The target is a coiled coil domain-containing protein from Gammaproteobacteria: MVDVDAYQKKLSAQLNEWKAQTEQLKARAEGAGADLQLELNKQIENLKGLQADAHSKFEEMRNAGEEKANELKSMVDGMVGEIGDTLKSLGSRLKK

The starting design is an 88-residue minibinder: GDAEKAEILKIVDKVVEEFKEKMIESDTLEESKAVIKEYLALASEAKAAVAGSPELVEFARNTFIRKGIKALDEGVEGRKRRRAAENQ

In silico complex, binder last:
Amino acid sequence: MVDVDAYQKKLSAQLNEWKAQTEQLKARAEGAGADLQLELNKQIENLKGLQADAHSKFEEMRNAGEEKANELKSMVDGMVGEIGDTLKSLGSRLKK
Amino acid sequence: GDAEKAEILKIVDKVVEEFKEKMIESDTLEESKAVIKEYLALASEAKAAVAGSPELVEFARNTFIRKGIKALDEGVEGRKRRRAAENQ
């Protein structure tokens, strides 16, 4: 059984925090060399798209029946893991 | 490079189609959750297979997730249509 409202609030807060971290990474990438900056900007844009997709699936859960809401949660959990992994990877590449 | 990304896309497209088909044919929550878990496991395996290339890991990750989201939507809608046809 999924408490969709509690789950959604927790993940909305997480996604907002990740948006802020993504903007910090974008600012830090401005100081990178030209080739690295180009690749990082592309990855950052993909990350923003992934975050927007996750947010959209979040909002769908509020209107979904129990079956679809559970299926959406399973996929969103996967997306959350990948967003976190991406942020760590990008952060590590920028710490030099 | 581009050749490795093209190979990843071929694998993802095949896996995505299988995922969608299995979602369409699923009838219980346990079945559909298992199908989703299998898909995510395949995404993880593809990422592990290219772990030596951060660029390829990011490409595989983004491709599996984005295409998987679309396939989930299409599969759930296809299942809804299948169930409607079966119930007349």

The site lies on the target's helices, where nonpolar L50, L72, M75, V76 and M79 sit among polar residues such as N46 and S74 and charged ones such as K57, E67, K68, E71 and E82. The binder faces it with three helices. All structures and binding outcomes here are computed predictions, not measurements.

The first mutant, F19I in helix 1, is predicted to bind far worse than the start. F19 rests against the target's M75, and with isoleucine there is no reliably placed complex. The shorter, branched side chain may be unable to fill the ring's space.

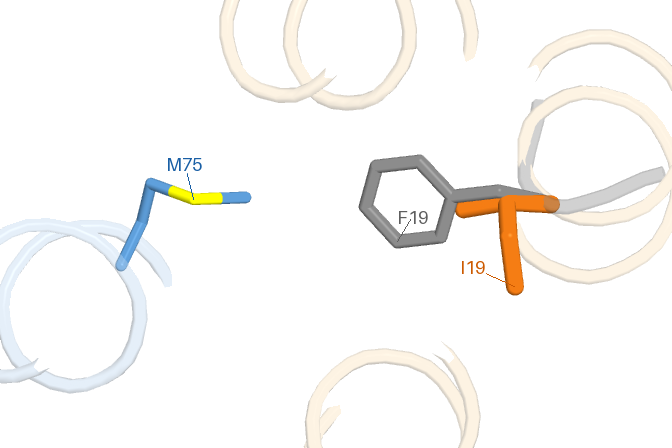
F19I overlaid on the earlier pose, with the old side chain in gray, the new one in orange and the target's M75 in blue. Throughout, dashed lines are the polar contacts of just the one model drawn; the text counts only contacts that most of the models share.

R79M, in helix 3, is also predicted to bind far worse. R79 forms salt bridges with the target's E67 and E71, whereas the mutant finds no convincing position on the target. Methionine is long but neutral, which suggests that the charge matters.

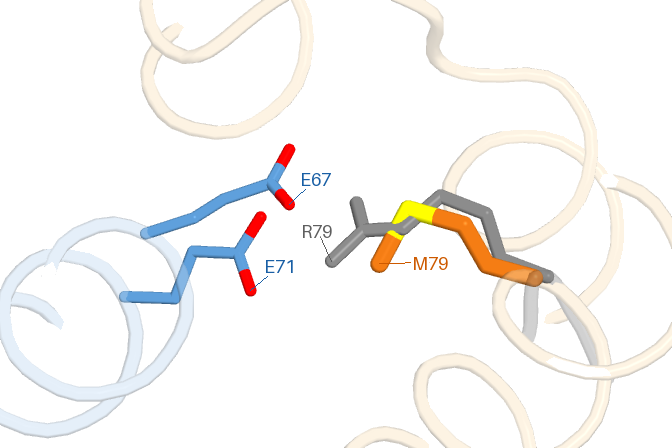
R79M overlaid on the earlier pose, beside the target's E67 and E71.

With I69F, in helix 3, predicted binding is better, and this mutant becomes the best design so far. Isoleucine touches the target's K57 and M79. Phenylalanine keeps both and also reaches L72, M75 and V76, so the larger ring probably fills this nonpolar patch more completely. Elsewhere, binder Y39 comes against the target's M75 as binder F19 and L72 leave it. Binder R79 gains packing on the target's E67, and R66 loses its salt bridge to the target's D53.

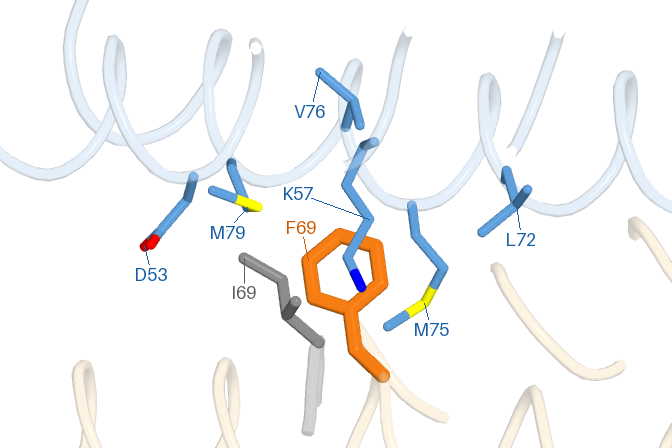
I69F among the target's K57, L72, M75, V76 and M79.

Adding L40Q and S44K in helix 2 gives a mutant predicted to bind better, and both swaps are carried forward with F69. L40 lies against the target's G78, while Q40 uses its amide to hydrogen bond to the backbone of the target's S74. Position 44 makes no lasting target contact with either side chain, and binder F19 replaces Y39 against the target's M75. The hydrogen bond is a plausible contributor, but the paired change cannot assign credit.

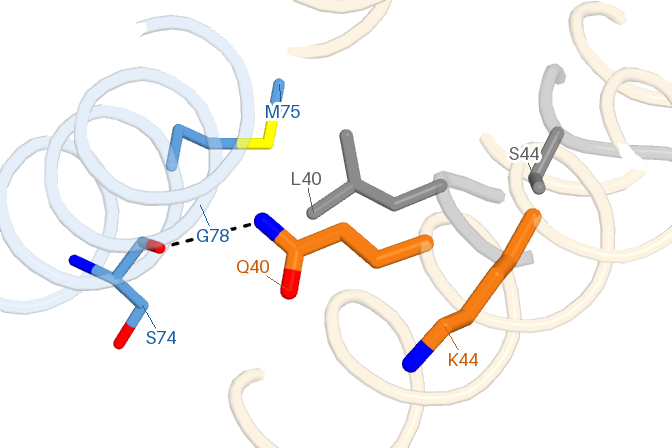
L40Q and S44K, shown with the target's S74, M75 and G78.

Predicted binding is far worse for L72D, in the binder's helix 3. This leucine nestles against the target's E71 and L72, and no dependable complex emerges with aspartate. A negative charge is probably unwelcome between a glutamate and a nonpolar side chain.

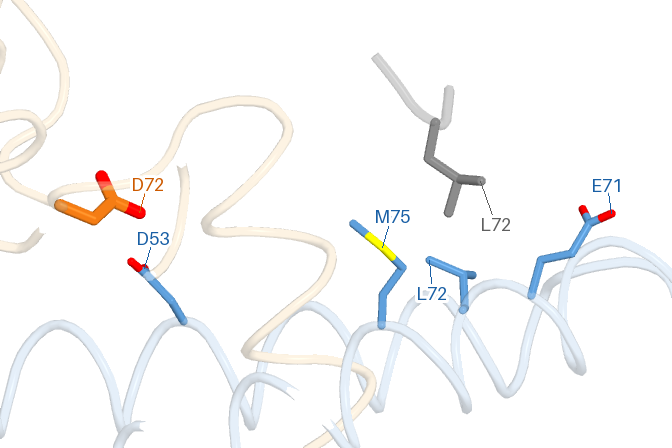
Binder L72D overlaid on the earlier pose, near the target's E71, L72 and M75.

The R79N mutant is predicted to bind far worse than the best design so far. Arginine lies along the target's E67 and pairs with both E67 and E71, but asparagine holds no steady contact. It appears too short to reach them, and it has no charge to offer.

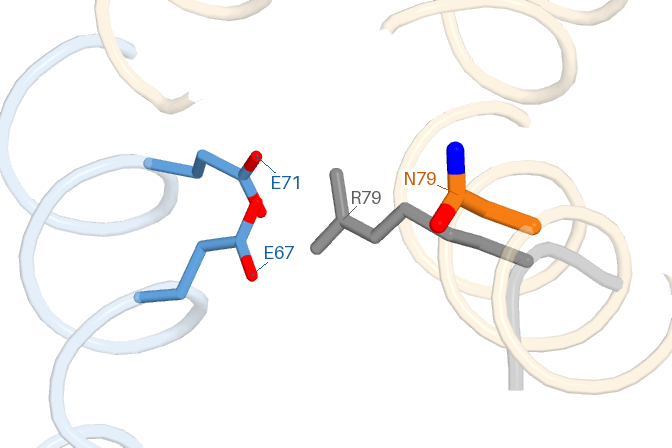
R79N, shown with the target's E67 and E71.

R79Y likewise makes predicted binding far worse, and the mutant cannot be placed with confidence. Tyrosine supplies bulk and a hydroxyl, but it cannot form salt bridges with the target's glutamates. Lost positive charge is a likely explanation for the methionine, asparagine and tyrosine results alike.

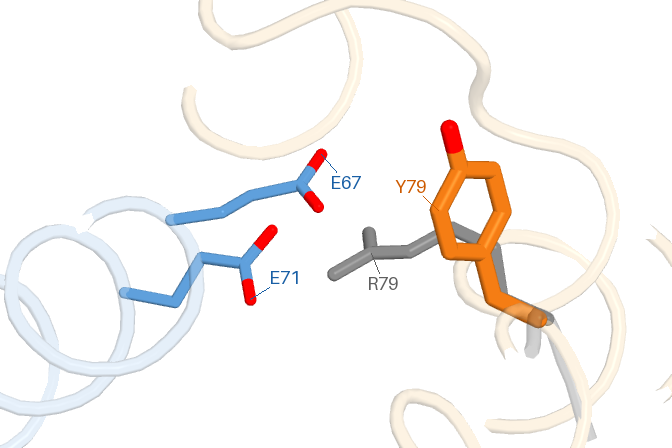
R79Y overlaid on the earlier pose, next to the target's E67 and E71.

Together, Q40A in helix 2 and E58Q in helix 3 leave predicted binding about the same, so neither is kept. Alanine gives up the hydrogen bond to the target's S74, while Q58 retains contact with the target's N46 and adds Q43. Either that hydrogen bond is worth little, or the two swaps offset each other.

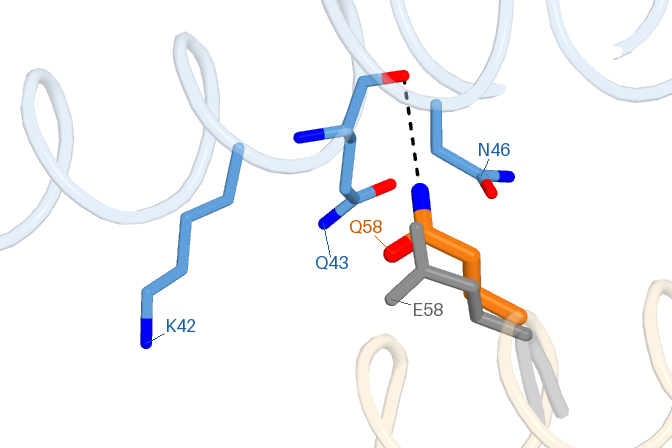
E58Q beside the target's K42, Q43 and N46.

K33S, in helix 2, is predicted to bind about as well as the best design so far. Lysine and serine both merely graze the target's S74, so there seems to be little to lose or gain.

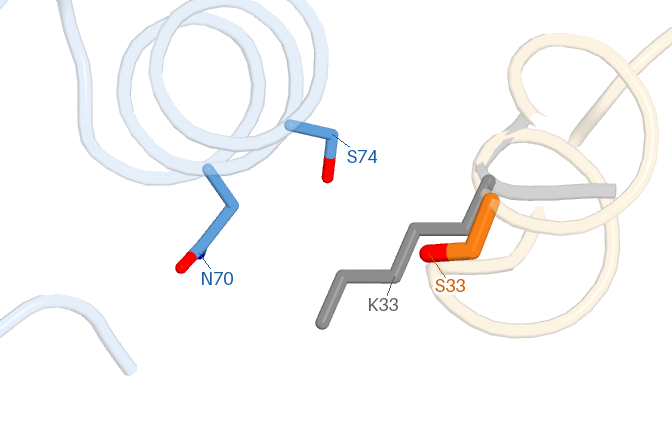
K33S near the target's N70 and S74.

The F69Y mutant is predicted to bind worse. Its ring still meets the target's K57, L72, M75 and M79, but packing on V76 is lost, and the hydroxyl hydrogen bonds to the target's backbone at M75 and V76. Burying a polar group means stripping away its water, and the new bonds may not repay that cost.

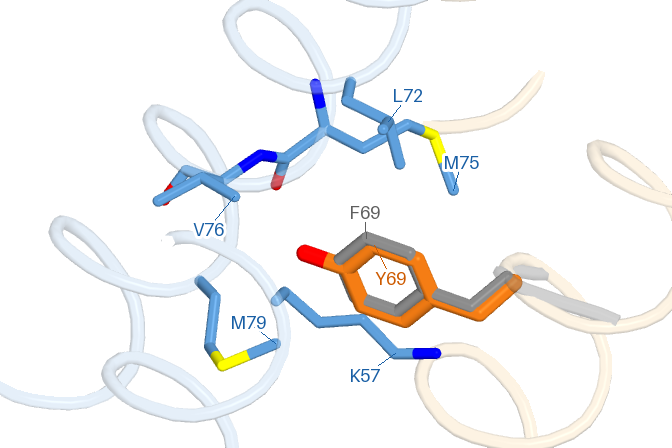
F69Y among the target's K57, L72, M75, V76 and M79.

Combining E58Q with R61T, both in helix 3, leaves predicted binding essentially unchanged. Position 58 stays against the target's N46. T61 still touches the target's E82 but loses the packing and hydrogen bond that arginine makes with T86, which suggests those contacts are dispensable.

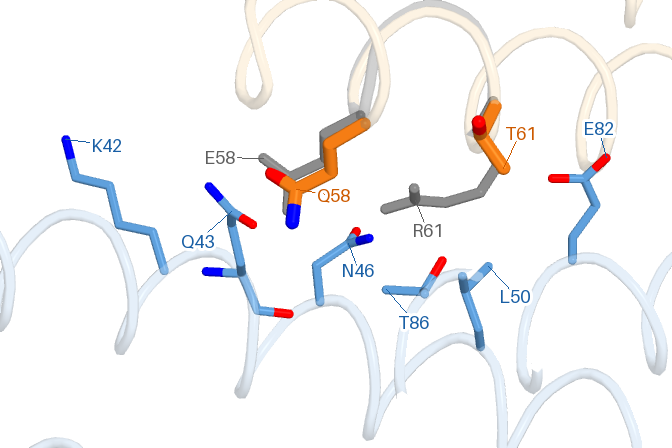
R61T and E58Q, shown with the target's Q43, N46, E82 and T86.

A mutant carrying R61K and F69H is predicted to bind far worse. It has no trustworthy bound arrangement, so its new contacts cannot be read. Histidine is smaller and more polar than phenylalanine and may suit the nonpolar patch poorly. The tolerance for threonine at binder position 61 also points toward F69H, though neither swap is tested alone.

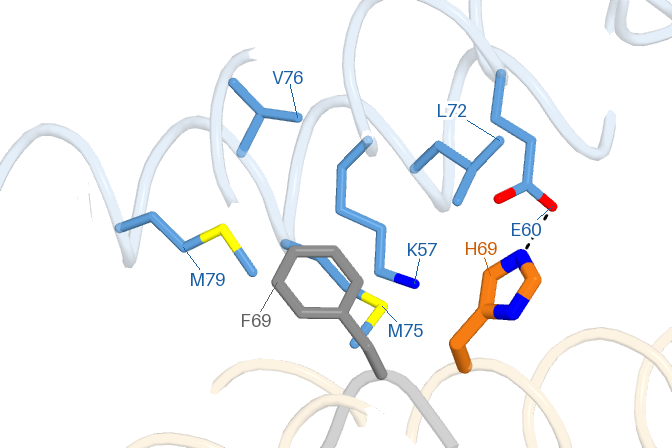
F69H with the target's K57, E60, L72, M75, V76 and M79.

N62R, in helix 3, makes no appreciable difference to predicted binding. Both side chains hydrogen bond to the target's N46. Arginine also leans against that residue, with no evident benefit.

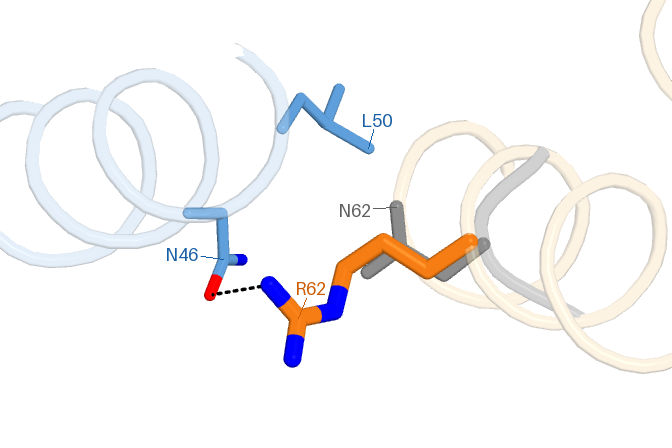
N62R beside the target's N46 and L50.

With M23R in helix 1 and V76R in helix 3, the design is predicted to bind worse. R23 keeps methionine's packing on the target's E71, R76 keeps valine's on K68, and both arginines form salt bridges to E71. However, R76 puts positive charge beside the target's K68, and binder D73 loses its salt bridge to that lysine. Binder F19 and F69 also lose contact with the target's M75 and V76, respectively. Repulsion and disturbed packing may outweigh the new pairings, but the blame cannot be divided between the swaps.

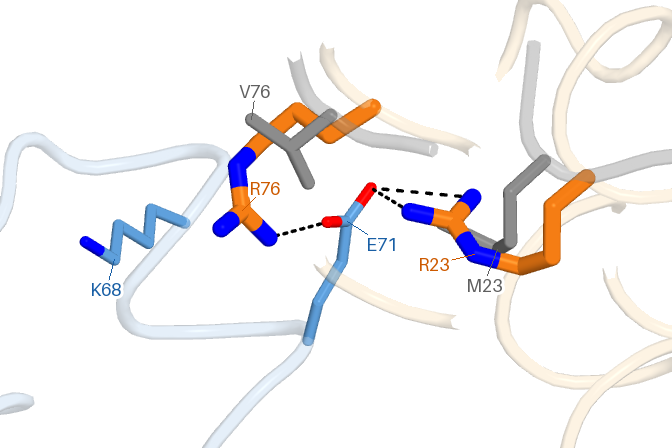
V76R and M23R, shown with the target's K68 and E71.

For E58D, predicted binding is about the same. Glutamate rests on the target's N46, whereas the shorter aspartate only brushes Q43 and N46. Close contact at this end of the site seems to count for little.

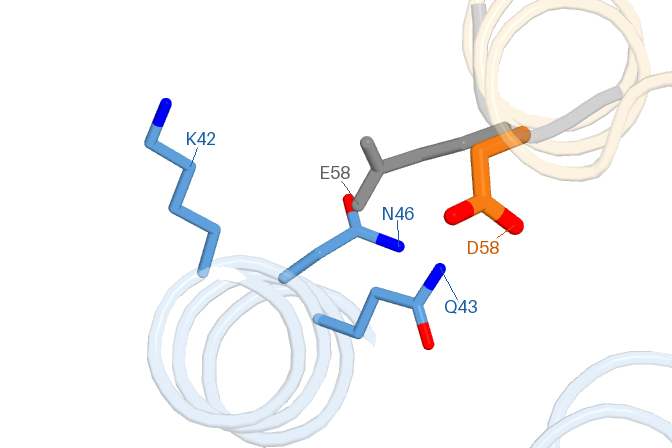
E58D near the target's K42, Q43 and N46.

The binder swap L72V is predicted to bind on a par with the best design so far. Valine trades leucine's contacts with the target's E71 and L72 for contact with M75. Set beside the aspartate mutant, this suggests that nonpolar character matters more here than exact shape.

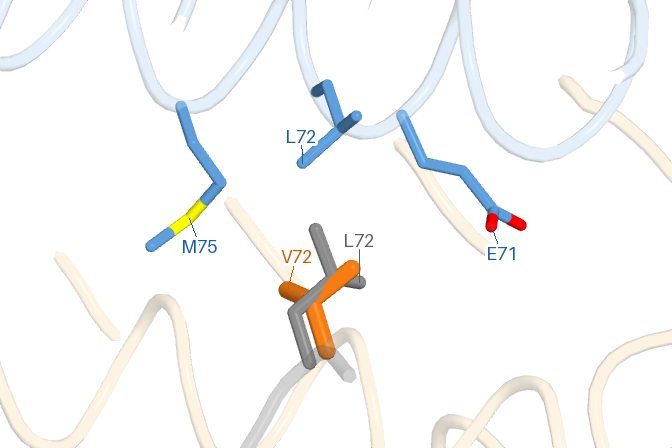
Binder L72V beside the target's E71, L72 and M75.

Pairing I36M in helix 2 with F69N makes predicted binding far worse, with no well-defined complex. I36 sits against the target's E71, S74 and M75, and F69 covers the neighbouring nonpolar patch. Small, polar asparagine is probably a poor substitute for the ring, although I36M may contribute too.

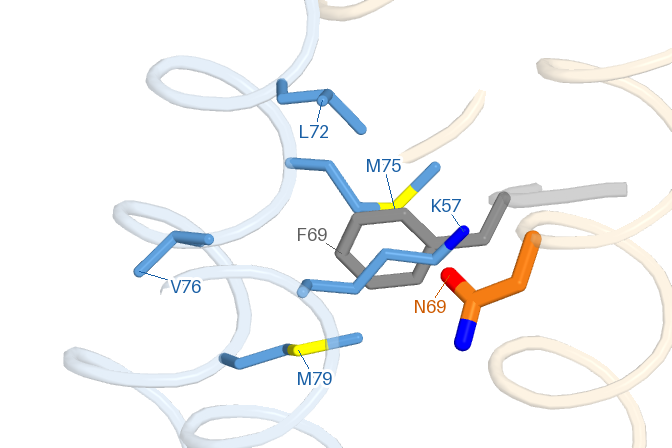
F69N with the target's K57, L72, M75, V76 and M79.

V15A in helix 1 and E30K in helix 2 together leave predicted binding much as it is. Neither position holds a steady target contact before or after. Binder M23 loses its packing on the target's E71, apparently at little cost.

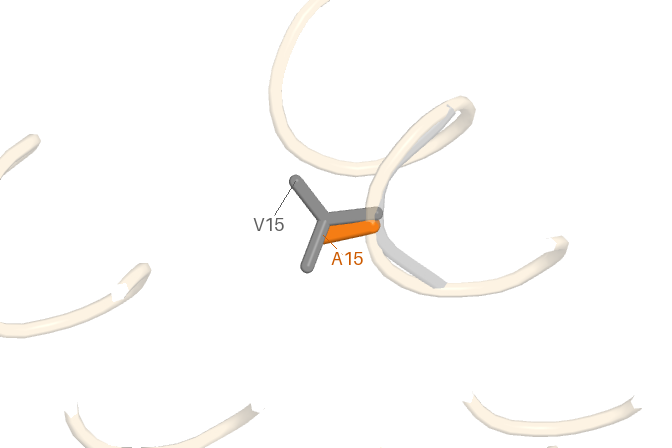
V15A, with no target residue close enough to be drawn.

The best design overall carries L40Q, S44K and I69F, and it is predicted to bind far better than the start, with a confidently modelled interface: GDAEKAEILKIVDKVVEEFKEKMIESDTLEESKAVIKEYQALAKEAKAAVAGSPELVEFARNTFIRKGFKALDEGVEGRKRRRAAENQ

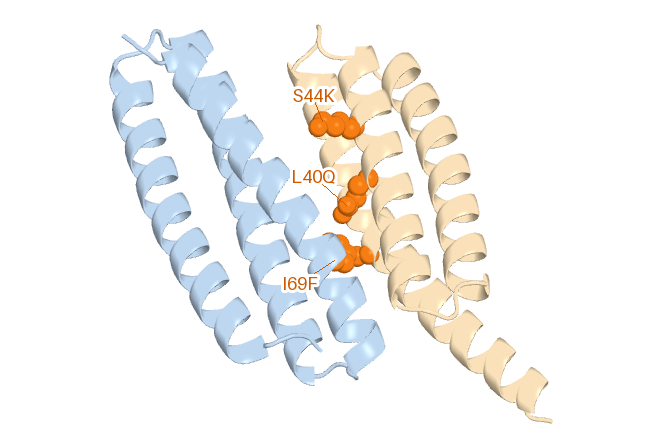
The whole final complex, with the target in pale blue, the binder in pale orange and the side chains that differ from the start as orange spheres.

Against this target, the predictions favor a nonpolar centre bordered by matched charges. Binder position 69 does best with phenylalanine, spread across the target's K57, L72, M75, V76 and M79. Position 79 calls for arginine, paired with the target's E67 and E71. Phenylalanine is preferred to isoleucine at binder position 19, near the target's M75, and binder position 72 suits a nonpolar side chain such as leucine or valine. Q40 and K44 are favored as a pair, with their separate roles unresolved, while binder positions 15, 30, 33, 58 and 62 tolerate the swaps tried.

The predictions argue against polar side chains at binder position 69, even aromatic ones, against a negative charge at 72, and against neutral replacements at 79. They also disfavor placing arginines at both 23 and 76, where the extra salt bridges come with lost packing and a like charge beside the target's K68.